# Antibody Fv variants against a Methanococcales cation antiporter

Target, a cation antiporter from Methanococcales: MRLLATIGYLAVLIKAITESWVDVVRRSINGKIEPQIIEMESIIENPTGLILLSWSITATPGTLVIDLLPEERKLKVAVISPRSREDIVPFEPYIKKMFD

Starting Fv: VH: EVQLVESGAEVKKPGSSVKVSCKASGYIFLMYSIHWVRQAPGQGLEWMGGINPAYETTYYAQKFQGRVTITADESTSTAYMELSSLRSEDTAVYYCAREEYYFGHSLGVWGQGTTVTVSS VL: QSALTQPASVSGSLGQSVTISCTGTSSDVGRYRYVSWYQQHPGKAPNLMIYEDNRASGVSNRFSGSKSGNTASLTISGLQAEDEADYYCSSRGIDNTFVFGGGTKLTVL

Modelled complex:
């Protein structure tokens, strides 16, 4: 179970990094940038999983975790442009399966 | 090759329900959202709703809220749309489509369409 | 509730150019919404032509899209007989919802 979730996480992470890289390059060329900070609550309960989530968001171009409150499962994420929650953390369900 | 194959045409009576399937192949099912769009005869396209299968999160157009249920089954790579309390105006072709996040969140791959006819 | 306004029909002669408009409110068309264009021939599923200002794979360079203010535009240059079809714009928001325009029938004279 955890092996399949880990493989799924890696696949989704690679896809997210690739898509975000393309998006950031396009925005750098066309100047369509509107930075904002989004607060969100994670579905992940395990603190190690929350750390992996924070790393995954930060590794994805155009998003950066600026604050993590593990006890409350809360994150503050800086984004290059307005996005839905699912576009910011597509890997979150897989991390939950890995650690919870 | 990425494909979406829908279930066959259906004839239904008013007041009943229809459930249309959309079998996905050629890609990792959990990585993309599936949306449902219908088209009544001689009319335009109308978005009904969609599902993100990884989060199991659903989105519905306000017009269909309460009558439409969209689900997904990862094990079969199949999305479903069920429309209840059918009326004659629900006669339409029902399409499923895959959202292309990489391409501006457009609907890049479409099923062939399922004709649902509601008549007494 | 949001709606995208397209002209009901547009016509043009072979070899000429036409532009199809898609107008909404700022919440329907703007920097927080992704606009796409679809072509539909009779009896067939819609086909993605333009996403934002980019052509989909395999789409002729005769097709171009643009967006200014609350209006998106699809321009088809060098009209050919096979361009005769229905054209729809769509708008996708960050809330993962879609809306379609009413569609425009293009007639090639």
């Amino acid at each position: 179970m955890r092996l399949l979730a880990t493989i799924g996480y890696l696949a989704v992470l690679i896809k997210a990094i690739t898509e975000s890289w393309v998006d950031v390059v396009r925005r750098s060329i066309n100047g369509k940038i509107e930075p904002q900070i989004i607060e969100m609550e994670s579905i992940i309960e395990n603190p190690t999983g929350l750390i992996l989530l924070s790393w995954s968001i930060t590794a994805t171009p155009g998003t950066l975790v600026i604050d993590l409150l593990p006890e409350e499962r809360k994150l503050k994420v800086a984004v290059i442009s307005p996005r839905s929650r699912e576009d910011i953390v597509p890997f979150e369900p897989y991390i939950k399966k890995m650690f919870d | 090759e990425v494909q979406l194959v829908e279930s066959g045409a259906e004839v239904k009576k008013p007041g009943s329900s229809v459930k249309v399937s959309c079998k996905a192949s050629g890609y990792i099912f959990l990585m993309y959202s599936i949306h449902w769009v219908r088209q009544a005869p001689g009319q335009g396209l109308e978005w009904m709703g969609g599902i993100n299968p990884a989060y199991e999160t659903t989105y519905y157009a306000q017009k269909f809220q309460g009558r439409v249920t969209i689900t997904a089954d990862e094990s079969t790579s199949t999305a479903y749309m069920e429309l209840s309390s059918l009326r004659s105006e629900d006669t339409a072709v029902y399409y499923c489509a895959r959202e292309e996040y990489y391409f501006g969140h457009s609907l890049g791959v479409w099923g062939q369409g399922t004709t649902v006819t509601v008549s007494s | 509730q949001s709606a995208l306004t397209q002209p009901a029909s547009v016509s043009g002669s072979l070899g000429q150019s036409v532009t199809i408009s898609c107008t909404g409110t700022s919440s329907d068309v703007g920097r927080y919404r992704y606009v796409s264009w679809y072509q539909q021939h009779p009896g067939k599923a819609p086909n993605l032509m333009i996403y934002e200002d980019n052509r989909a794979s395999g789409v002729s360079n005769r097709f171009s899209g643009s967006k200014s203010g609350n209006t998106a535009s699809l321009t088809i240059s060098g009209l050919q007989a096979e361009d005769e079809a229905d054209y729809y714009c769509s708008s996708r928001g960050i809330d993962n919802t879609f809306v379609f325009g009413g569609g425009t029938k293009l007639t090639v004279l």

The site was largely helical and highly charged. One stretch of the target ran from Ala11 to Lys32 and included Glu19, Arg26 and Arg27. Another ran from the Ser81–Ser84 loop through Glu86 and Asp87 to Pro93 and Tyr94. Numbering is sequential along each chain. All structures and binding effects were computed, and none was measured.

1. The heavy-chain N52V/Y55V/Y101M mutant had diminished predicted binding. Three hydrogen-bonding side chains became hydrophobic, but neither this variant nor the start could be placed reliably on the target, so contacts offered no explanation. The start remained the baseline.

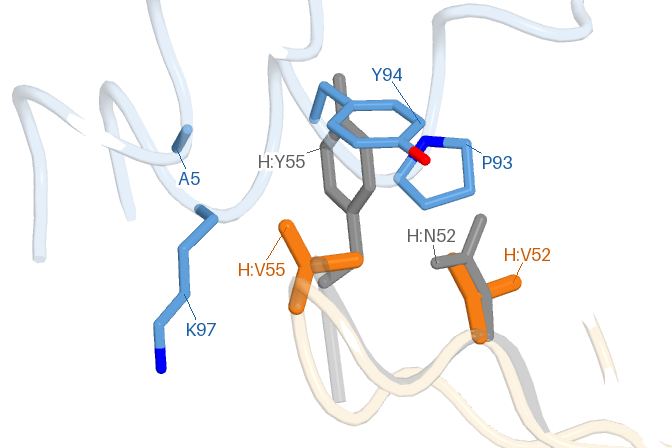
Heavy-chain Y55V/N52V near target Pro93 and Tyr94, with the old binder laid onto the new pose (old side chains gray, new orange, target residues blue). These views use one predicted model apiece and draw its polar contacts as dashes; the description keeps to bonds found in a majority of the models.

2. Upon heavy-chain S106G and light-chain I94D/N96H, the complex was predicted to form less readily. These changes lay in CDR-H3 and CDR-L3. The binding geometry stayed uncertain, leaving the cause open.

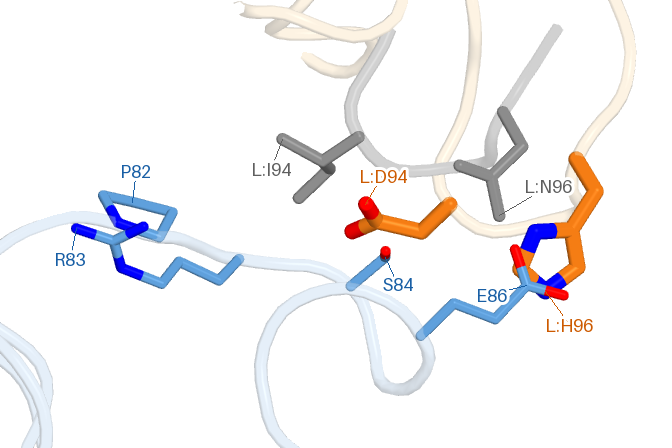
Light-chain N96H/I94D near target Pro82, Arg83, Ser84 and Glu86.

3. Under heavy-chain M31L/Y55F/Y101N, predicted affinity went up sharply, and a defined pose emerged. On the heavy chain, Leu31 in CDR-H1 rested against target Val12 and Lys15, Phe55 in CDR-H2 covered target Glu86, Val89, Pro90 and Pro93, and Asn101 in CDR-H3 hydrogen-bonded to target Asp87. Leucine and phenylalanine plausibly suited those partly nonpolar surfaces, though no change was isolated. This became the baseline.

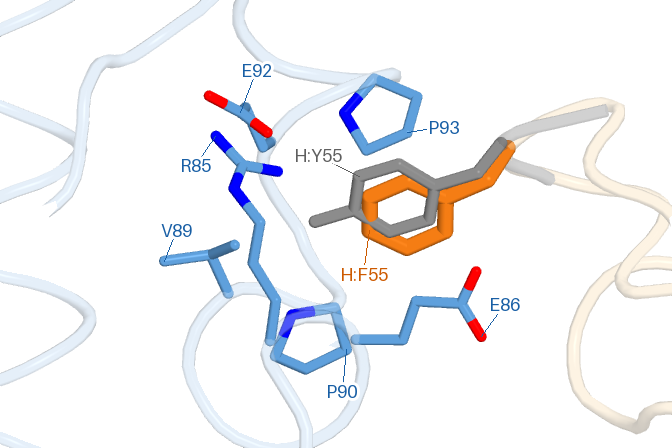
Heavy-chain Y55F near target Glu86, Val89, Pro90 and Pro93.

4. The heavy-chain F55Y/E99Y/N101Y mutant showed enhanced predicted binding. With its hydroxyl restored, heavy-chain Tyr55 hydrogen-bonded to target Arg85, Glu92 and the Val89 backbone. Heavy-chain Tyr99 packed against and hydrogen-bonded to target Asp87, which the like-charged glutamate had not engaged. Heavy-chain Tyr101 spanned target Glu19, Arg83 and Asp87, and light-chain Glu52 and Arg92 gained salt bridges to target Arg27 and Asp87, respectively. All three changes were carried forward.

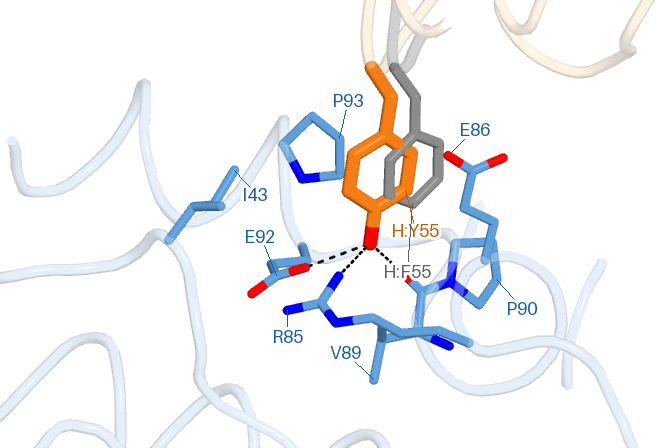
Heavy-chain F55Y near target Arg85, Val89 and Glu92.

5. Upon heavy-chain Y55K/Y99V and light-chain R92Y, the modelled complex formed far less readily. Two hydrogen-bonding rings and a salt bridge were removed together, and no dependable pose remained to show which loss mattered.

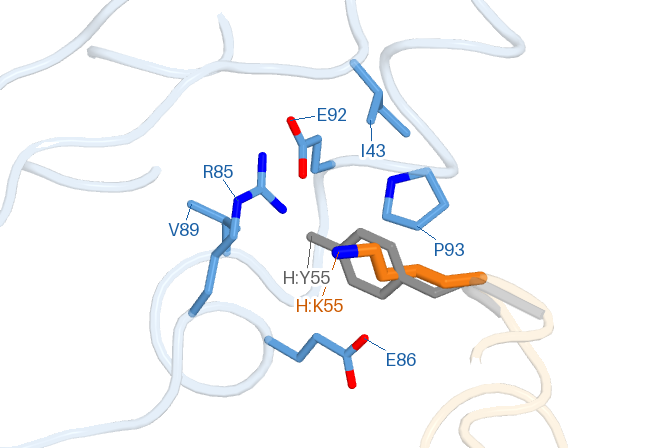
Heavy-chain Y55K, laid onto the earlier pose, near target Arg85, Glu86 and Glu92.

6. Under light-chain R92Y alone, predicted affinity went up. This CDR-L3 position traded its salt bridge to target Asp87 for glancing contact with Ser84 and Asp87, and heavy-chain His105 lost its hydrogen bond to the same aspartate. The contacts did not explain the gain, but the result implicated the heavy-chain changes in variant 5. This became the baseline.

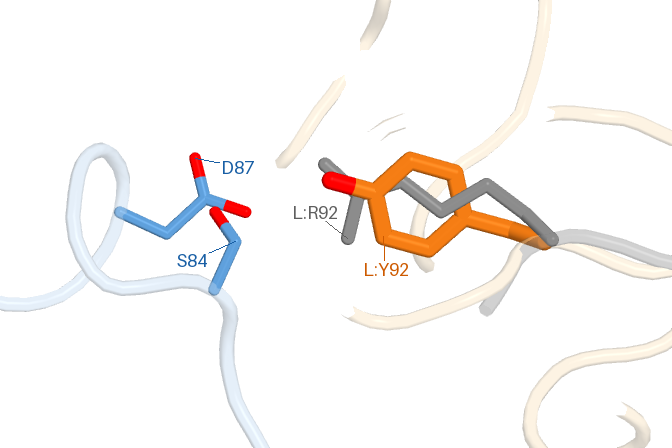
Light-chain R92Y near target Ser84 and Asp87.

7. The heavy-chain T57E mutant was predicted to bind less well. The CDR-H2 threonine had hydrogen-bonded to target Glu86, whereas glutamate only grazed it, probably because the carboxylates repelled each other. Recovery of the bond from heavy-chain His105 to target Asp87 did not compensate.

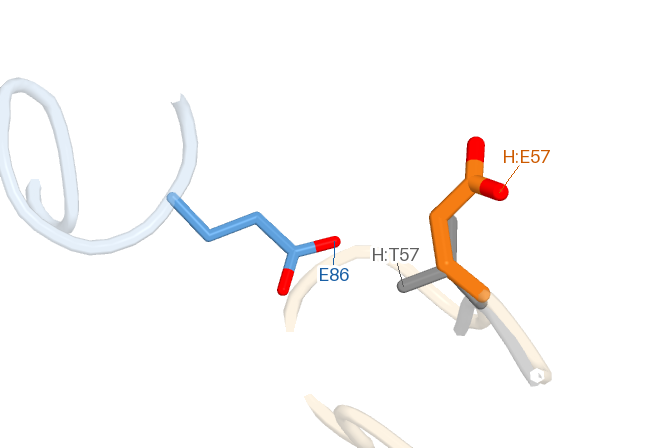
Heavy-chain T57E beside target Glu86.

8. Upon heavy-chain Y99W and light-chain Y34K/Y51M, the complex was expected to form much less readily, and the pose became uncertain. Besides a partner for target Asp87, the binder gave up light-chain Tyr34 in CDR-L1, which had held target Ser81 and Pro82, and light-chain Tyr51, a framework residue bonded to target Arg26.

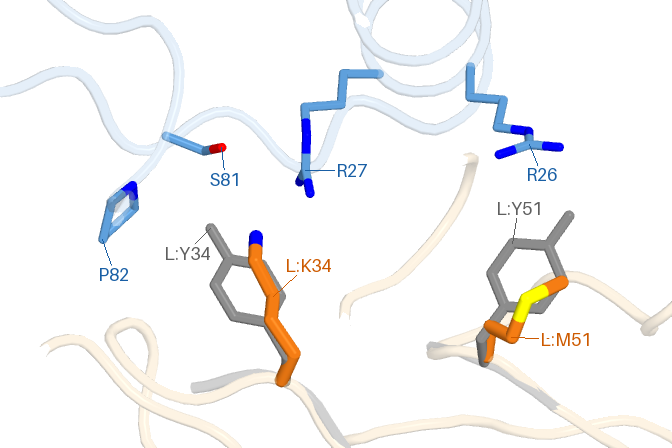
Light-chain Y34K/Y51M, laid onto the earlier pose, near target Arg26, Ser81 and Pro82.

9. Under heavy-chain Y99Q, computed affinity fell steeply. Glutamine kept no stable contact with target Asp87. Heavy-chain Tyr101 also lost its packing against target Arg83, and light-chain Tyr34 its bonds to target Ser81 and Pro82. The tyrosine therefore seemed both to reach the aspartate and to support neighbouring contacts. A new contact between light-chain Tyr32 and target Glu34 did not make up for it.

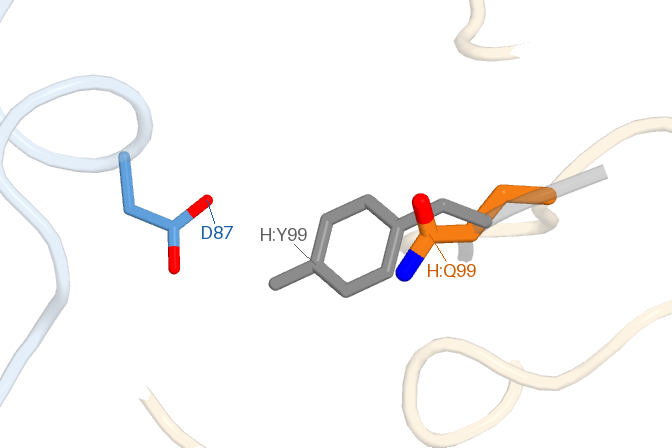
Heavy-chain Y99Q beside target Asp87.

10. The heavy-chain A54M mutant had greatly diminished predicted binding. Alanine in CDR-H2 had sat against target Tyr94, and methionine reached Pro93 as well. However, heavy-chain Leu31 and Tyr59 lost packing against target Val12 and Glu86, respectively, and heavy-chain Tyr55 lost its bond to target Arg85. The extra bulk probably unseated a close fit.

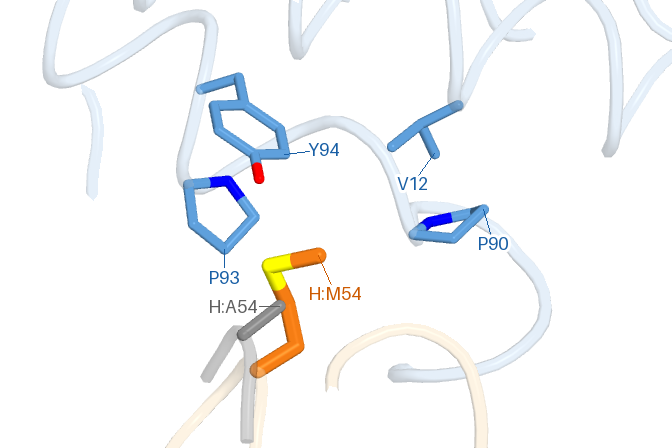
Heavy-chain A54M near target Val12, Pro93 and Tyr94.

11. Upon heavy-chain N52H/A54F/Y55R, the modelled complex formed far less readily and had no trustworthy geometry. Heavy-chain Asn52 had hydrogen-bonded to target Glu86. Its loss, crowding at the alanine position and removal of the tyrosine's network could each have contributed.

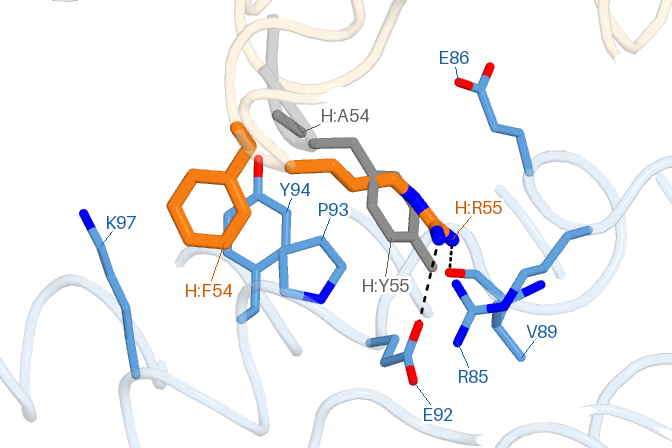
Heavy-chain Y55R/A54F near target Arg85, Glu86, Glu92 and Tyr94.

12. Under heavy-chain Y99H, predicted affinity dropped sharply, and the Fv could no longer be placed with confidence. Histidine is aromatic and can donate a hydrogen bond, but like glutamine it may have been too short to engage target Asp87 as tyrosine had.

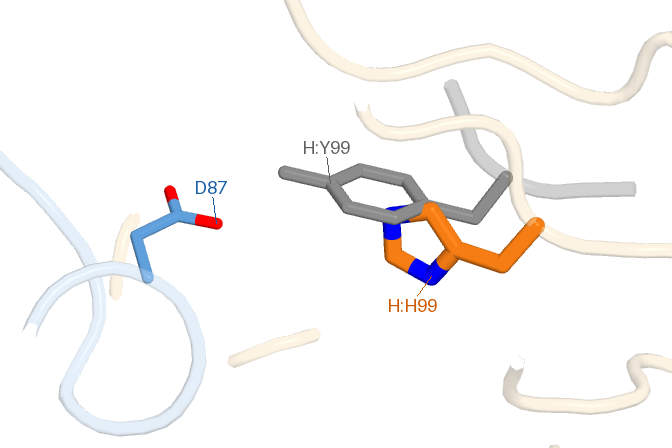
Heavy-chain Y99H beside target Asp87.

13. The mutant with heavy-chain L30Y/Y32H and light-chain Y34I showed diminished predicted binding, in a different pose. In CDR-H1, heavy-chain Tyr30 gained contacts with target Pro93 and Lys97, while heavy-chain His32 lost the packing against target Lys15. Light-chain Ile34, lacking a hydroxyl, left target Ser81 and Pro82 and merely brushed Glu19. The shift made individual effects hard to separate.

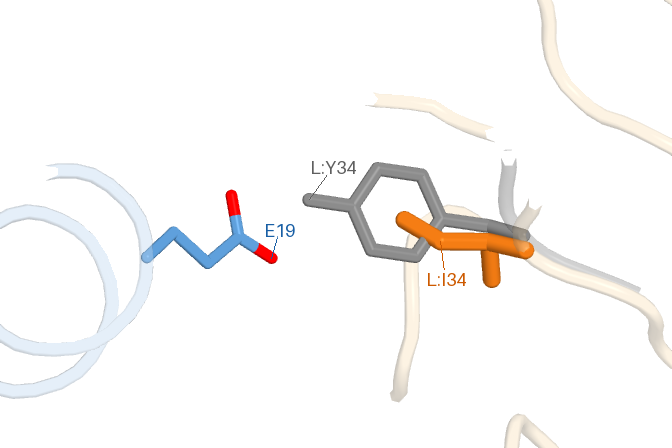
Light-chain Y34I near target Glu19, with the old binder laid onto the new pose.

14. Upon light-chain Y34T/E52M/D53L, the complex was predicted to form much less readily. Threonine lost hold of target Ser81 and Pro82. In CDR-L2, light-chain Glu52 and Asp53 had formed salt bridges with target Arg27 and Lys32, and their uncharged replacements hardly met those residues. Hydrophobic side chains appeared poorly matched to this basic patch.

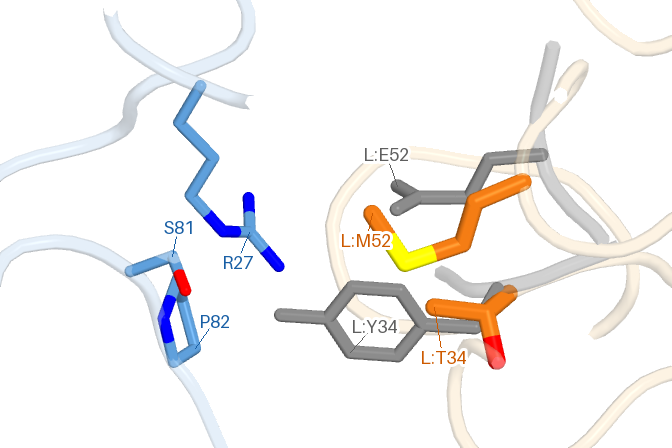
Light-chain Y34T/E52M near target Arg27, Ser81 and Pro82.

15. Under heavy-chain Y102F and light-chain R33Y/I94G, computed affinity went down. Heavy-chain Phe102 retained the packing against target Glu19 and Val22 and the backbone bond to Arg26. Light-chain Tyr33 added hydrogen bonds to target Arg27 and the Lys32 backbone. Light-chain Gly94, however, lost isoleucine's packing against target Pro82 and Arg83 and may have loosened CDR-L3, perhaps outweighing the additions.

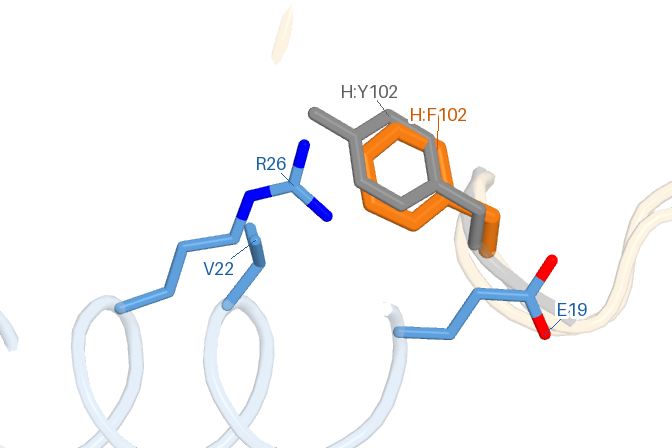
Heavy-chain Y102F near target Glu19, Val22 and Arg26.

16. The heavy-chain Y55M/Y99N/Y101N mutant had much weaker predicted binding. Methionine still lay against target Glu86 and Pro93 but made none of tyrosine's hydrogen bonds, and neither asparagine held a lasting contact. Contacts with target Arg26 were also lost, although heavy-chain Phe103 gained packing against target Ser20 and Asp23.

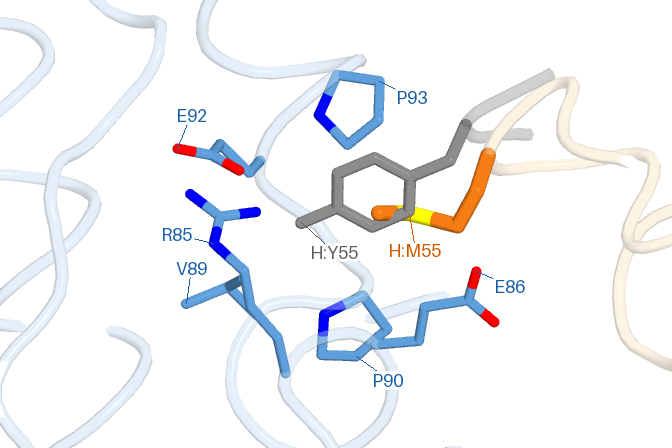
Heavy-chain Y55M near target Arg85, Glu86, Glu92 and Pro93.

17. Upon heavy-chain L31F/Y101N and light-chain I94Q, the modelled complex formed about as readily, and the baseline was kept. Heavy-chain Phe31 extended leucine's packing to target Ala11, and light-chain Gln94 still lay against target Pro82 and Arg83. Heavy-chain Asn101 contacted only target Asp87, but heavy-chain Tyr102 picked up target Arg83, possibly offsetting the lost ring.

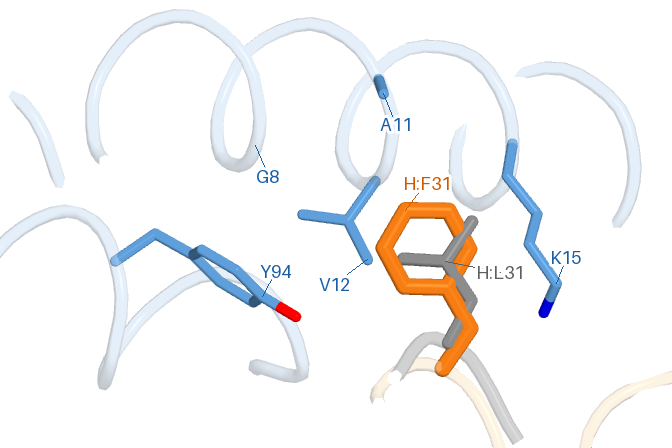
Heavy-chain L31F near target Ala11, Val12 and Lys15.

The best design was variant 6, predicted to bind far better than the start. Its net changes were heavy-chain M31L/E99Y and light-chain R92Y.

Final Fv: VH: EVQLVESGAEVKKPGSSVKVSCKASGYIFLLYSIHWVRQAPGQGLEWMGGINPAYETTYYAQKFQGRVTITADESTSTAYMELSSLRSEDTAVYYCARYEYYFGHSLGVWGQGTTVTVSS VL: QSALTQPASVSGSLGQSVTISCTGTSSDVGRYRYVSWYQQHPGKAPNLMIYEDNRASGVSNRFSGSKSGNTASLTISGLQAEDEADYYCSSYGIDNTFVFGGGTKLTVL

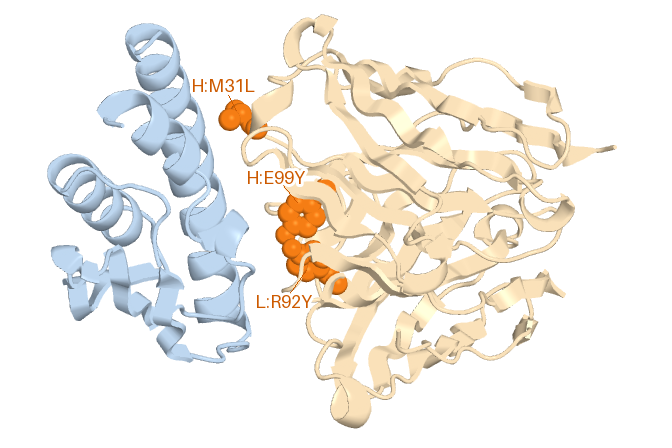
The final complex, with the target pale blue, the binder pale orange and side chains that differ from the start as orange spheres.

The predictions favored neutral hydrogen-bond donors around the target's acidic pair: heavy-chain Tyr99 at Asp87, where single changes gave the clearest evidence, and heavy-chain Asn52, Thr57 and Tyr59 at Glu86. Nearby, they favored heavy-chain Tyr55 bridging target Arg85 and Glu92, a small heavy-chain residue 54 against target Tyr94, and leucine or perhaps phenylalanine at heavy-chain 31. Heavy-chain Tyr101 and Tyr102 covered target Glu19, though the former appeared replaceable in one combination.

On the light chain, the predictions preferred tyrosine to arginine at position 92. On the weaker evidence of combined changes, they also favored light-chain Glu52 and Asp53 opposite target Arg27 and Lys32, light-chain Tyr51 at target Arg26, and light-chain Tyr34 plus a packing side chain at 94 around target Pro82. They argued against placing an acid beside target Glu86, adding bulk at heavy-chain 54, or replacing heavy-chain Tyr99.